Interviewer: The target is a DUF6429 domain-containing protein from Bacillota: MRNPNQAVEELTLILMYLTRYNETLIPGYPDDIRSLKGYSFSAINKLANDELIYQGKHPSKSKYISFSDEGIQRAQELLNEYNIADWKNGE

The starting design is an 89-residue minibinder: MREEARRRLLRYLEKYPAALYVLVNLSKARNPEIRRRAREYLENARGAEDIIKNYDEDELEPAERLARRIAKEIEEDPRKLDEFLRFLQ

Here is the predicted structure of the unmutated complex.
């Protein structure tokens, strides 16, 4: 069973993933997958230390995080584990 | 490069700084032909570095990450250079 700290970290990643948006950096190449900040610094720092997200060079000034490939994969695993549906096409 | 094409290049690089970072990475590639072609584009993109100074460093970090990835792919498969350059017009 998860302890509360583990739950906060996992739920934070889930929330960021469900509220993600795309930013085109170069047309024809994969978009940057982002989420706005609004969560505890300790959870975000832990996720960044685990290389699941990127905070940028000046974390205290940044308004968003970017997902790593591993962060996206982990978030998708957590959605399945928590039995949470992702967005569907046309929704 | 014609002046109209140069202006389009500068506008493109202003809108998509990641493309400038790709050119910078390619200008340091081990493959001499990739370096030569990238440096030609950088010569025509003089002034683009001033435009980038107006971006916050945190806005540029994702662009730098993507650019390193793209440049590495091009160095591993030089045929991809022409695909990238087509996006620059």
């Amino acid at each position: 069973m998860r302890n509360p700290n583990q739950a906060v970290e996992e739920l934070t990643l889930i929330l960021m993933y469900l509220t993600r948006y795309n930013e085109t950096l170069i047309p024809g190449y994969p978009d940057d997958i982002r989420s706005l900040k609004g969560y505890s610094f300790s959870a975000i720092n832990k996720l960044a230390n685990d290389e699941l997200i990127y905070q940028g060079k000046h974390p205290s000034k940044s308004k968003y995080i970017s997902f790593s490939d591993e962060g996206i994969q982990r978030a998708q695993e957590l959605l399945n584990e928590y039995n949470i549906a992702d967005w569907k096409n046309g929704e | 490069m014609r002046e109209e094409a140069r202006r389009r290049l500068l506008r493109y690089l202003e809108k998509y700084p990641a493309a400038l970072y790709v050119l910078v990475n390619l200008s340091k590639a081990r493959n001499p032909e990739i370096r030569r072609r990238a440096r030609e584009y950088l010569e025509n993109a003089r002034g683009a570095e001033d435009i980038i100074k107006n971006y916050d460093e945190d806005e540029l970090e994702p662009a730098e990450r993507l650019a390193r990835r793209i440049a590495k792919e091009i160095e591993e498969d030089p045929r991809k250079l022409d695909e990238f350059l087509r996006f620059l017009q």

Where do they meet?

Designer: The site spans a target loop carrying Leu25, Ile26, Pro27 and Tyr29, another running from Tyr54 to Lys63, neighboring strands, and helical Asp69. The binder mainly presents helix 5, helped by helices 2 and 6. Every structure and binding outcome here is computed, not measured.

Interviewer: Would A19M with E64Q make the binder better or worse?

Designer: Far worse, by prediction. Met19 in helix 2 rests against the target's Ile26, which alanine only grazes, while position 64 makes no steady contact either way. Binder Glu61 loses its hydrogen bond to the target's Lys57 backbone, perhaps because the added bulk shifts the fit.

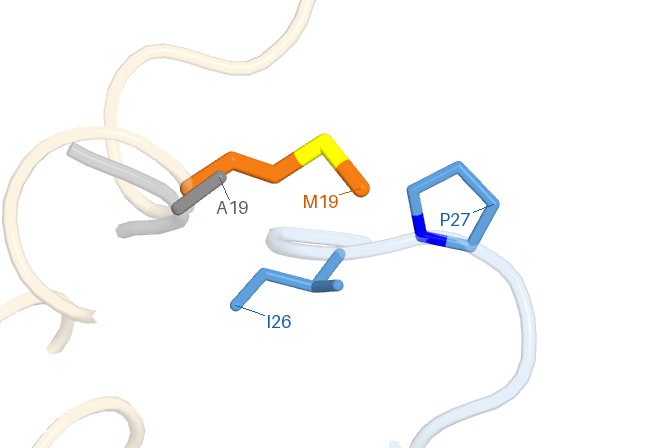
A19M beside target Ile26 and Pro27, with the old side chain gray, the new one orange and target residues blue. These views use one predicted model apiece and draw its polar contacts as dashes; the text counts only contacts that most of the models share.

Interviewer: Is E61D with F87I an improvement or a regression?

Designer: A predicted improvement, and the new incumbent. Asp61 keeps the bond to the target's Lys57 backbone, while Ile87 in helix 6 gives up most of phenylalanine's loop contact. Binder Glu59 gains a salt bridge to target Arg34, despite nearing the like-charged target Glu23. That bridge may help, but neither mutation can be credited alone.

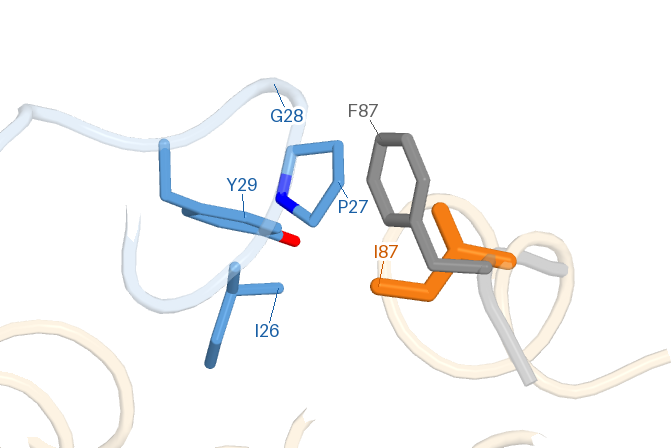
F87I beside target Ile26, Pro27, Gly28 and Tyr29.

Interviewer: Tag E59D with P62Y: better, worse or tie?

Designer: Much worse in the model. Asp59 still pairs with target Arg34, and Tyr62 reaches target Tyr54, Tyr64 and Ser66. But binder Arg65 loses the salt bridge to target Asp32 and hydrogen bond to Ser66 that it makes in the incumbent. The ring may crowd it out.

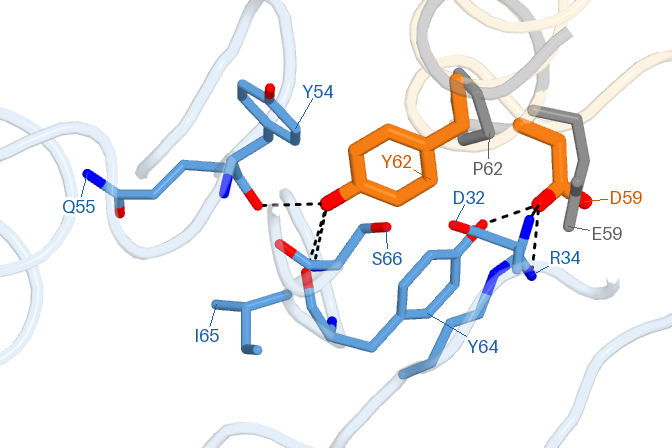
P62Y and E59D near target Asp32, Arg34, Tyr54, Tyr64 and Ser66.

Interviewer: What's the verdict on R65E with L66F?

Designer: Unfavorable, with far weaker predicted binding. Glu65 still touches target Tyr54 but loses Asp32 and Ser66, and an acid probably suits that acidic neighborhood poorly. Phe66 keeps leucine's contacts with target Leu25 and Ile26.

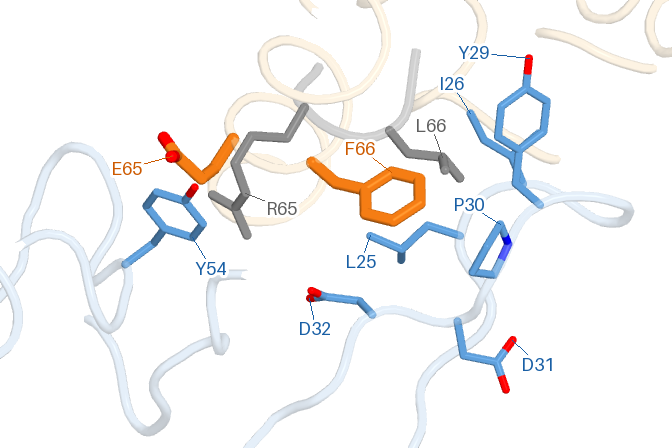
R65E and L66F near target Leu25, Ile26, Asp32 and Tyr54.

Interviewer: Is A19V with L66F a favorable change?

Designer: No, it is predicted to be very unfavorable. Val19 meets target Ile26 as alanine does, and Phe66 extends to target Tyr29. Binder Glu59 loses its bridge to target Arg34, so extra hydrophobic bulk may displace the helix.

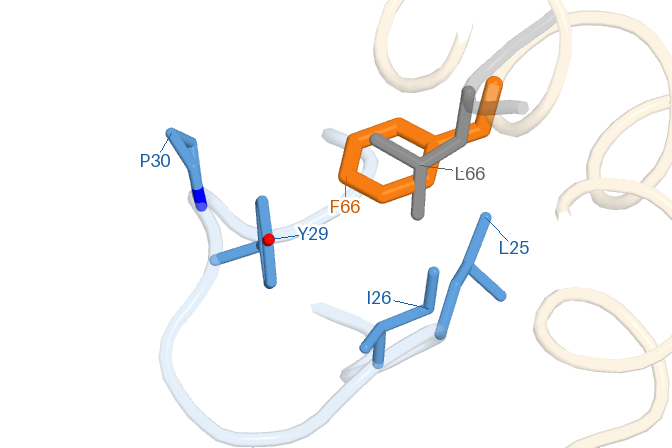
L66F beside target Leu25, Ile26, Tyr29 and Pro30.

Interviewer: Does D58N with E59M give the target a stronger partner?

Designer: No, a much weaker one is expected. Asn58 trades contact with target Tyr64, including a backbone hydrogen bond, for Ser62. Met59 lies against target Arg34 but has no charge to pair with it.

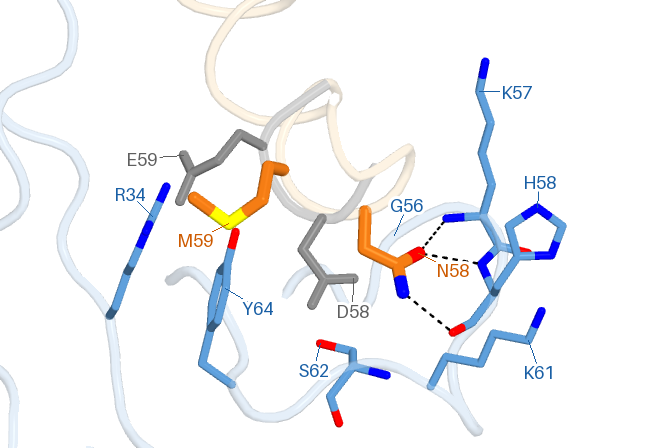
D58N and E59M near target Arg34, Ser62 and Tyr64.

Interviewer: Would A63M with R65L bind better or worse?

Designer: Far worse, as modelled. Met63 contacts target Leu25 more fully than alanine, but Leu65 holds none of arginine's partners, and binder Glu59 loses target Arg34. Added nonpolar contact apparently cannot replace those charge pairs.

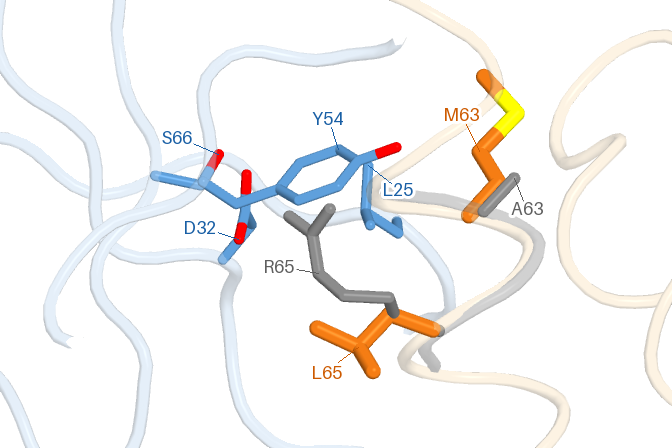
A63M and R65L near target Leu25, Asp32, Tyr54 and Ser66.

Interviewer: Does E59D with L66F improve on the incumbent or regress?

Designer: It is a predicted regression. Asp59 keeps target Arg34 and hydrogen-bonds to Tyr64, and Phe66 again reaches target Tyr29. Binder Arg65, however, loses its bridge to target Asp32, which may outweigh those gains.

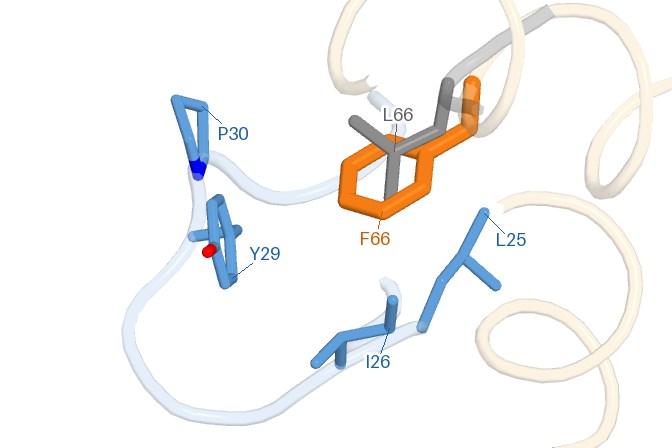
L66F near target Leu25, Ile26, Tyr29 and Pro30.

Interviewer: How would you tag A18K with I70D?

Designer: Far worse in the prediction. Ala18 and Ile70 sit against target Ile26 and Tyr29, respectively, and with both charged, the complex has no reliable modelled arrangement. Burying charges against that hydrophobic loop is a plausible cause.

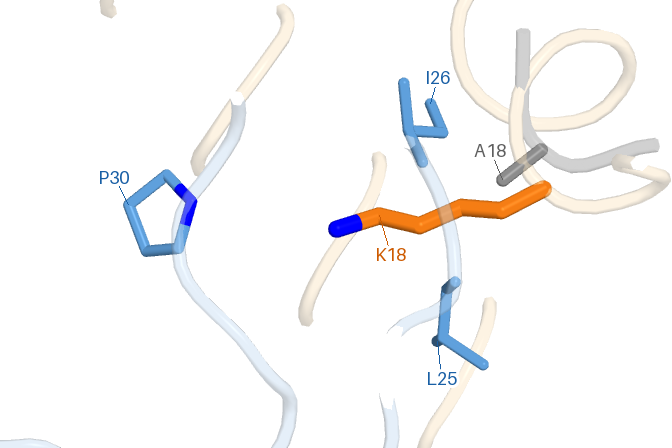
A18K near target Leu25, Ile26 and Pro30.

Interviewer: And the verdict on D58I with P62H?

Designer: Unfavorable: weaker computed binding. Ile58 lies along target Lys61, Ser62 and Tyr64 without the backbone hydrogen bond. His62 bonds to target Ser66, while binder Arg65 loses both Ser66 and Asp32. As with tyrosine, a ring here may compete with the arginine.

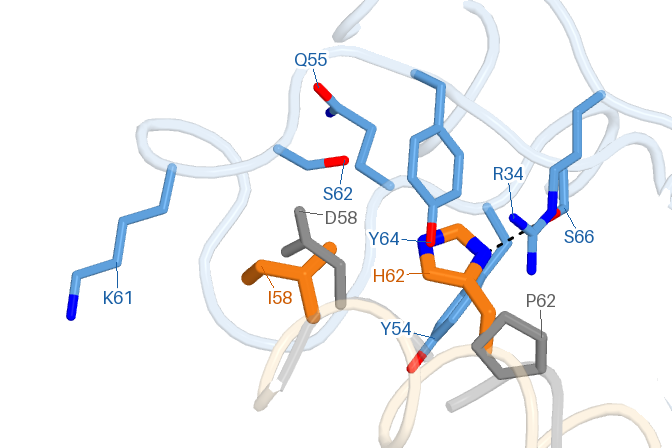
P62H and D58I near target Tyr54, Lys61, Ser62, Tyr64 and Ser66.

Interviewer: Is D61Q with I70W favorable?

Designer: No, strongly unfavorable by prediction. Gln61 keeps aspartate's contacts with target Gly56 and Lys57, and Trp70 spreads from target Tyr29 onto Ile26 and Pro30. Binder Arg65 loses its bond to target Ser66, but the contacts don't readily explain so large a drop.

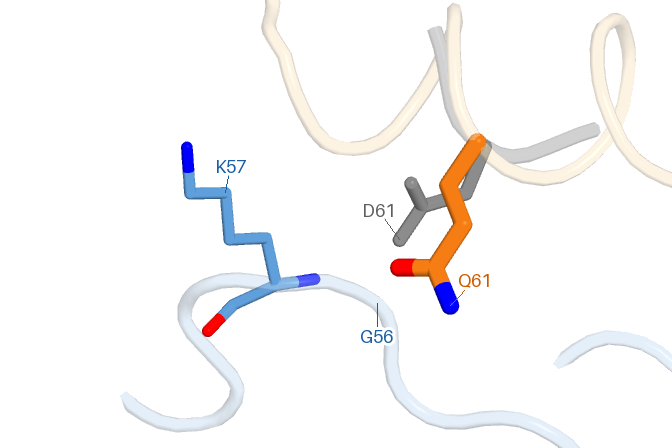
D61Q beside target Gly56 and Lys57.

Interviewer: Does D58R with E59S make a stronger partner?

Designer: No, a far weaker one in the model. Arg58 finds no stable partner, and Ser59 only brushes target His58. The links to target Tyr64 and Arg34 vanish, as do binder Arg65's polar contacts. Removing acids and adding a positive charge probably suits this basic patch badly.

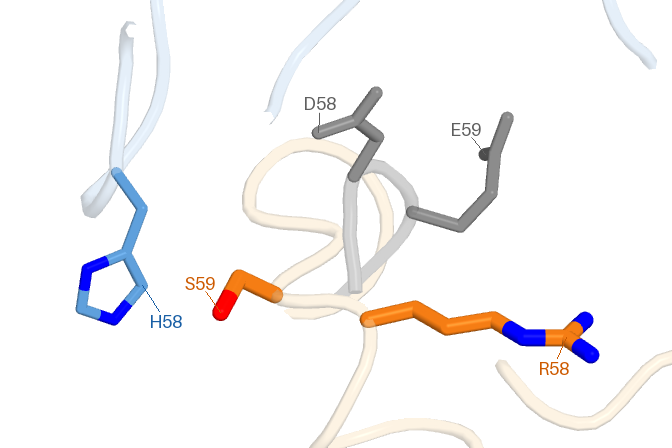
D58R and E59S near target His58, with the old binder laid onto the new pose.

Interviewer: Would Y16N with I87Y be better or worse?

Designer: Neither, by prediction, so the incumbent stays. Asn16, in a binder loop, touches target Pro27 as tyrosine does, and Tyr87 makes fuller contact with target Tyr29. Both positions seem tolerant, unless their effects cancel.

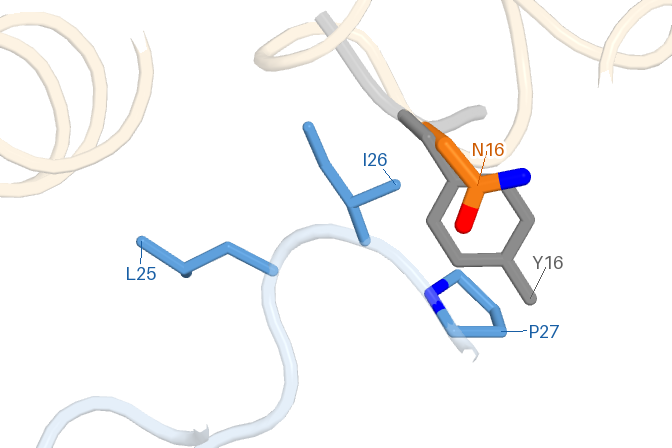
Y16N near target Leu25, Ile26 and Pro27.

Interviewer: Is D58V with F84M an improvement or a regression?

Designer: A large predicted regression. Val58 touches target Ser62 and Tyr64 but loses the backbone hydrogen bond. Met84 still meets target Tyr29, though without an aromatic ring. Either difference could matter.

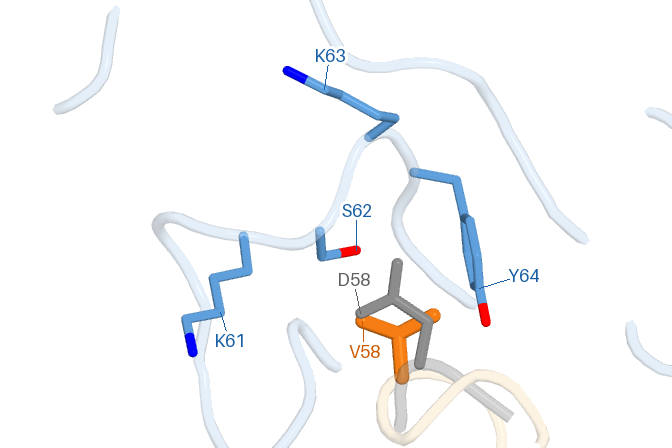
D58V beside target Lys61, Ser62, Lys63 and Tyr64.

Interviewer: Better, worse or tie for D61N with P62N?

Designer: Much worse, as computed. Asn61 loses the bond to the target's Lys57 backbone. Asn62 bonds to target Tyr64, but binder Asp58 loses its own bond there and binder Arg65 lets go of target Ser66. The new bond seems to disrupt the existing network.

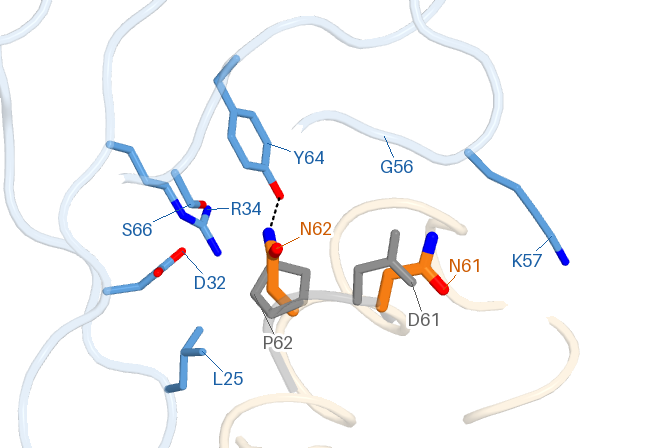
D61N and P62N near target Gly56, Lys57, Tyr64 and Ser66.

Interviewer: What's the verdict on E57D with R65N?

Designer: Unfavorable, with much weaker binding expected. Asp57 gains a salt bridge to target Lys61, but Asn65, short and uncharged, loses target Asp32, Tyr54 and Ser66. That loss probably dominates.

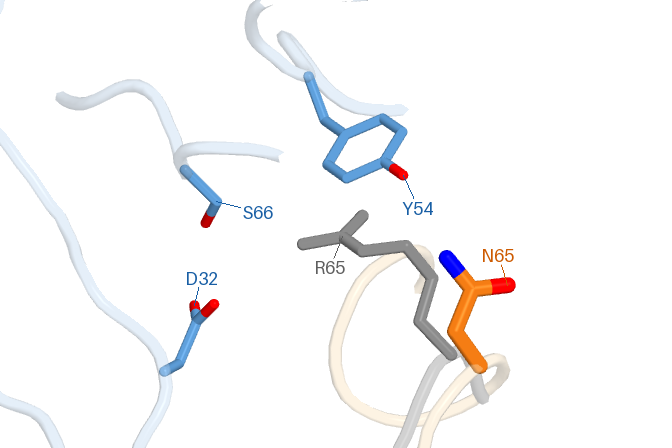
R65N near target Asp32, Tyr54 and Ser66.

Interviewer: Is D58Y with R69N a favorable change?

Designer: No, the prediction is unfavorable. Tyr58 covers target Lys61, Ser62 and Tyr64 without the backbone hydrogen bond, and Asn69 gives up arginine's salt bridge to the target's Asp69. Broader contact apparently doesn't repay those losses.

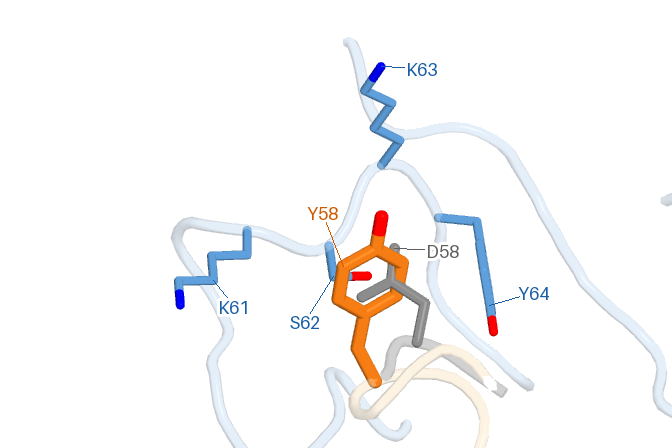
D58Y beside target Lys61, Ser62, Lys63 and Tyr64.

Interviewer: Does D58Q with P62A give the target a stronger partner?

Designer: Yes, a stronger one by prediction, and it becomes the incumbent. Gln58 hydrogen-bonds to target Ser62 and the backbones of Gln55, Lys63 and Tyr64. Ala62, like proline, only skims the surface, and binder Asp61 gains a salt bridge to target Lys57. Glutamine's reach and amide may suit this loop, although the mutations aren't tested separately.

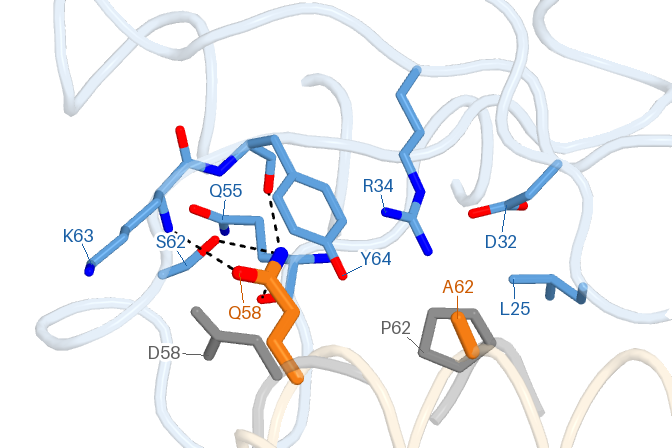
D58Q and P62A near target Arg34, Gln55, Ser62, Lys63 and Tyr64.

Interviewer: Which design is best overall?

Designer: That one, carrying D58Q, E61D, P62A and F87I. It is predicted to bind far better than the start, with a confidently modelled interface: MREEARRRLLRYLEKYPAALYVLVNLSKARNPEIRRRAREYLENARGAEDIIKNYDEQELDAAERLARRIAKEIEEDPRKLDEFLRILQ

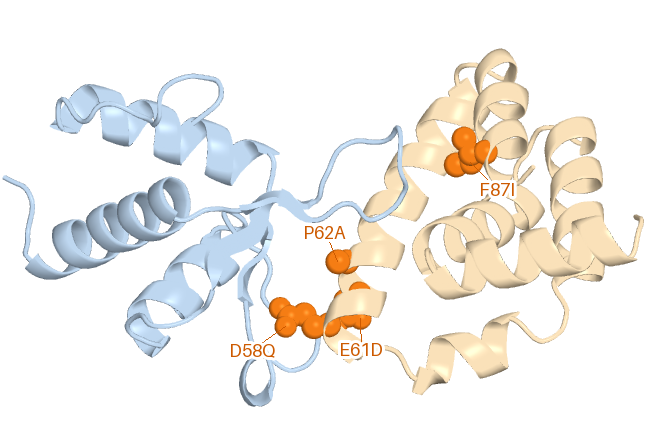
The final complex, with the target pale blue, the binder pale orange and side chains differing from the start as orange spheres.

Interviewer: What does this target want from a binder?

Designer: The predictions favor a polar network on helix 5: glutamine at 58 for the target's backbone, acids at 59 and 61 for target Arg34 and Lys57, and arginines at 65 and 69 for target Asp32 and Asp69. Beside it, they favor binder Ala18, Leu66, Ile70 and Phe84 against the target's hydrophobic loop, with more latitude at 16 and 87.

Because the mutations come in pairs, individual preferences are inferences. Still, the predictions favor keeping 19 and 62 small, and avoiding phenylalanine at 66, charges against the hydrophobic loop, and added bulk that costs Arg65 its partners.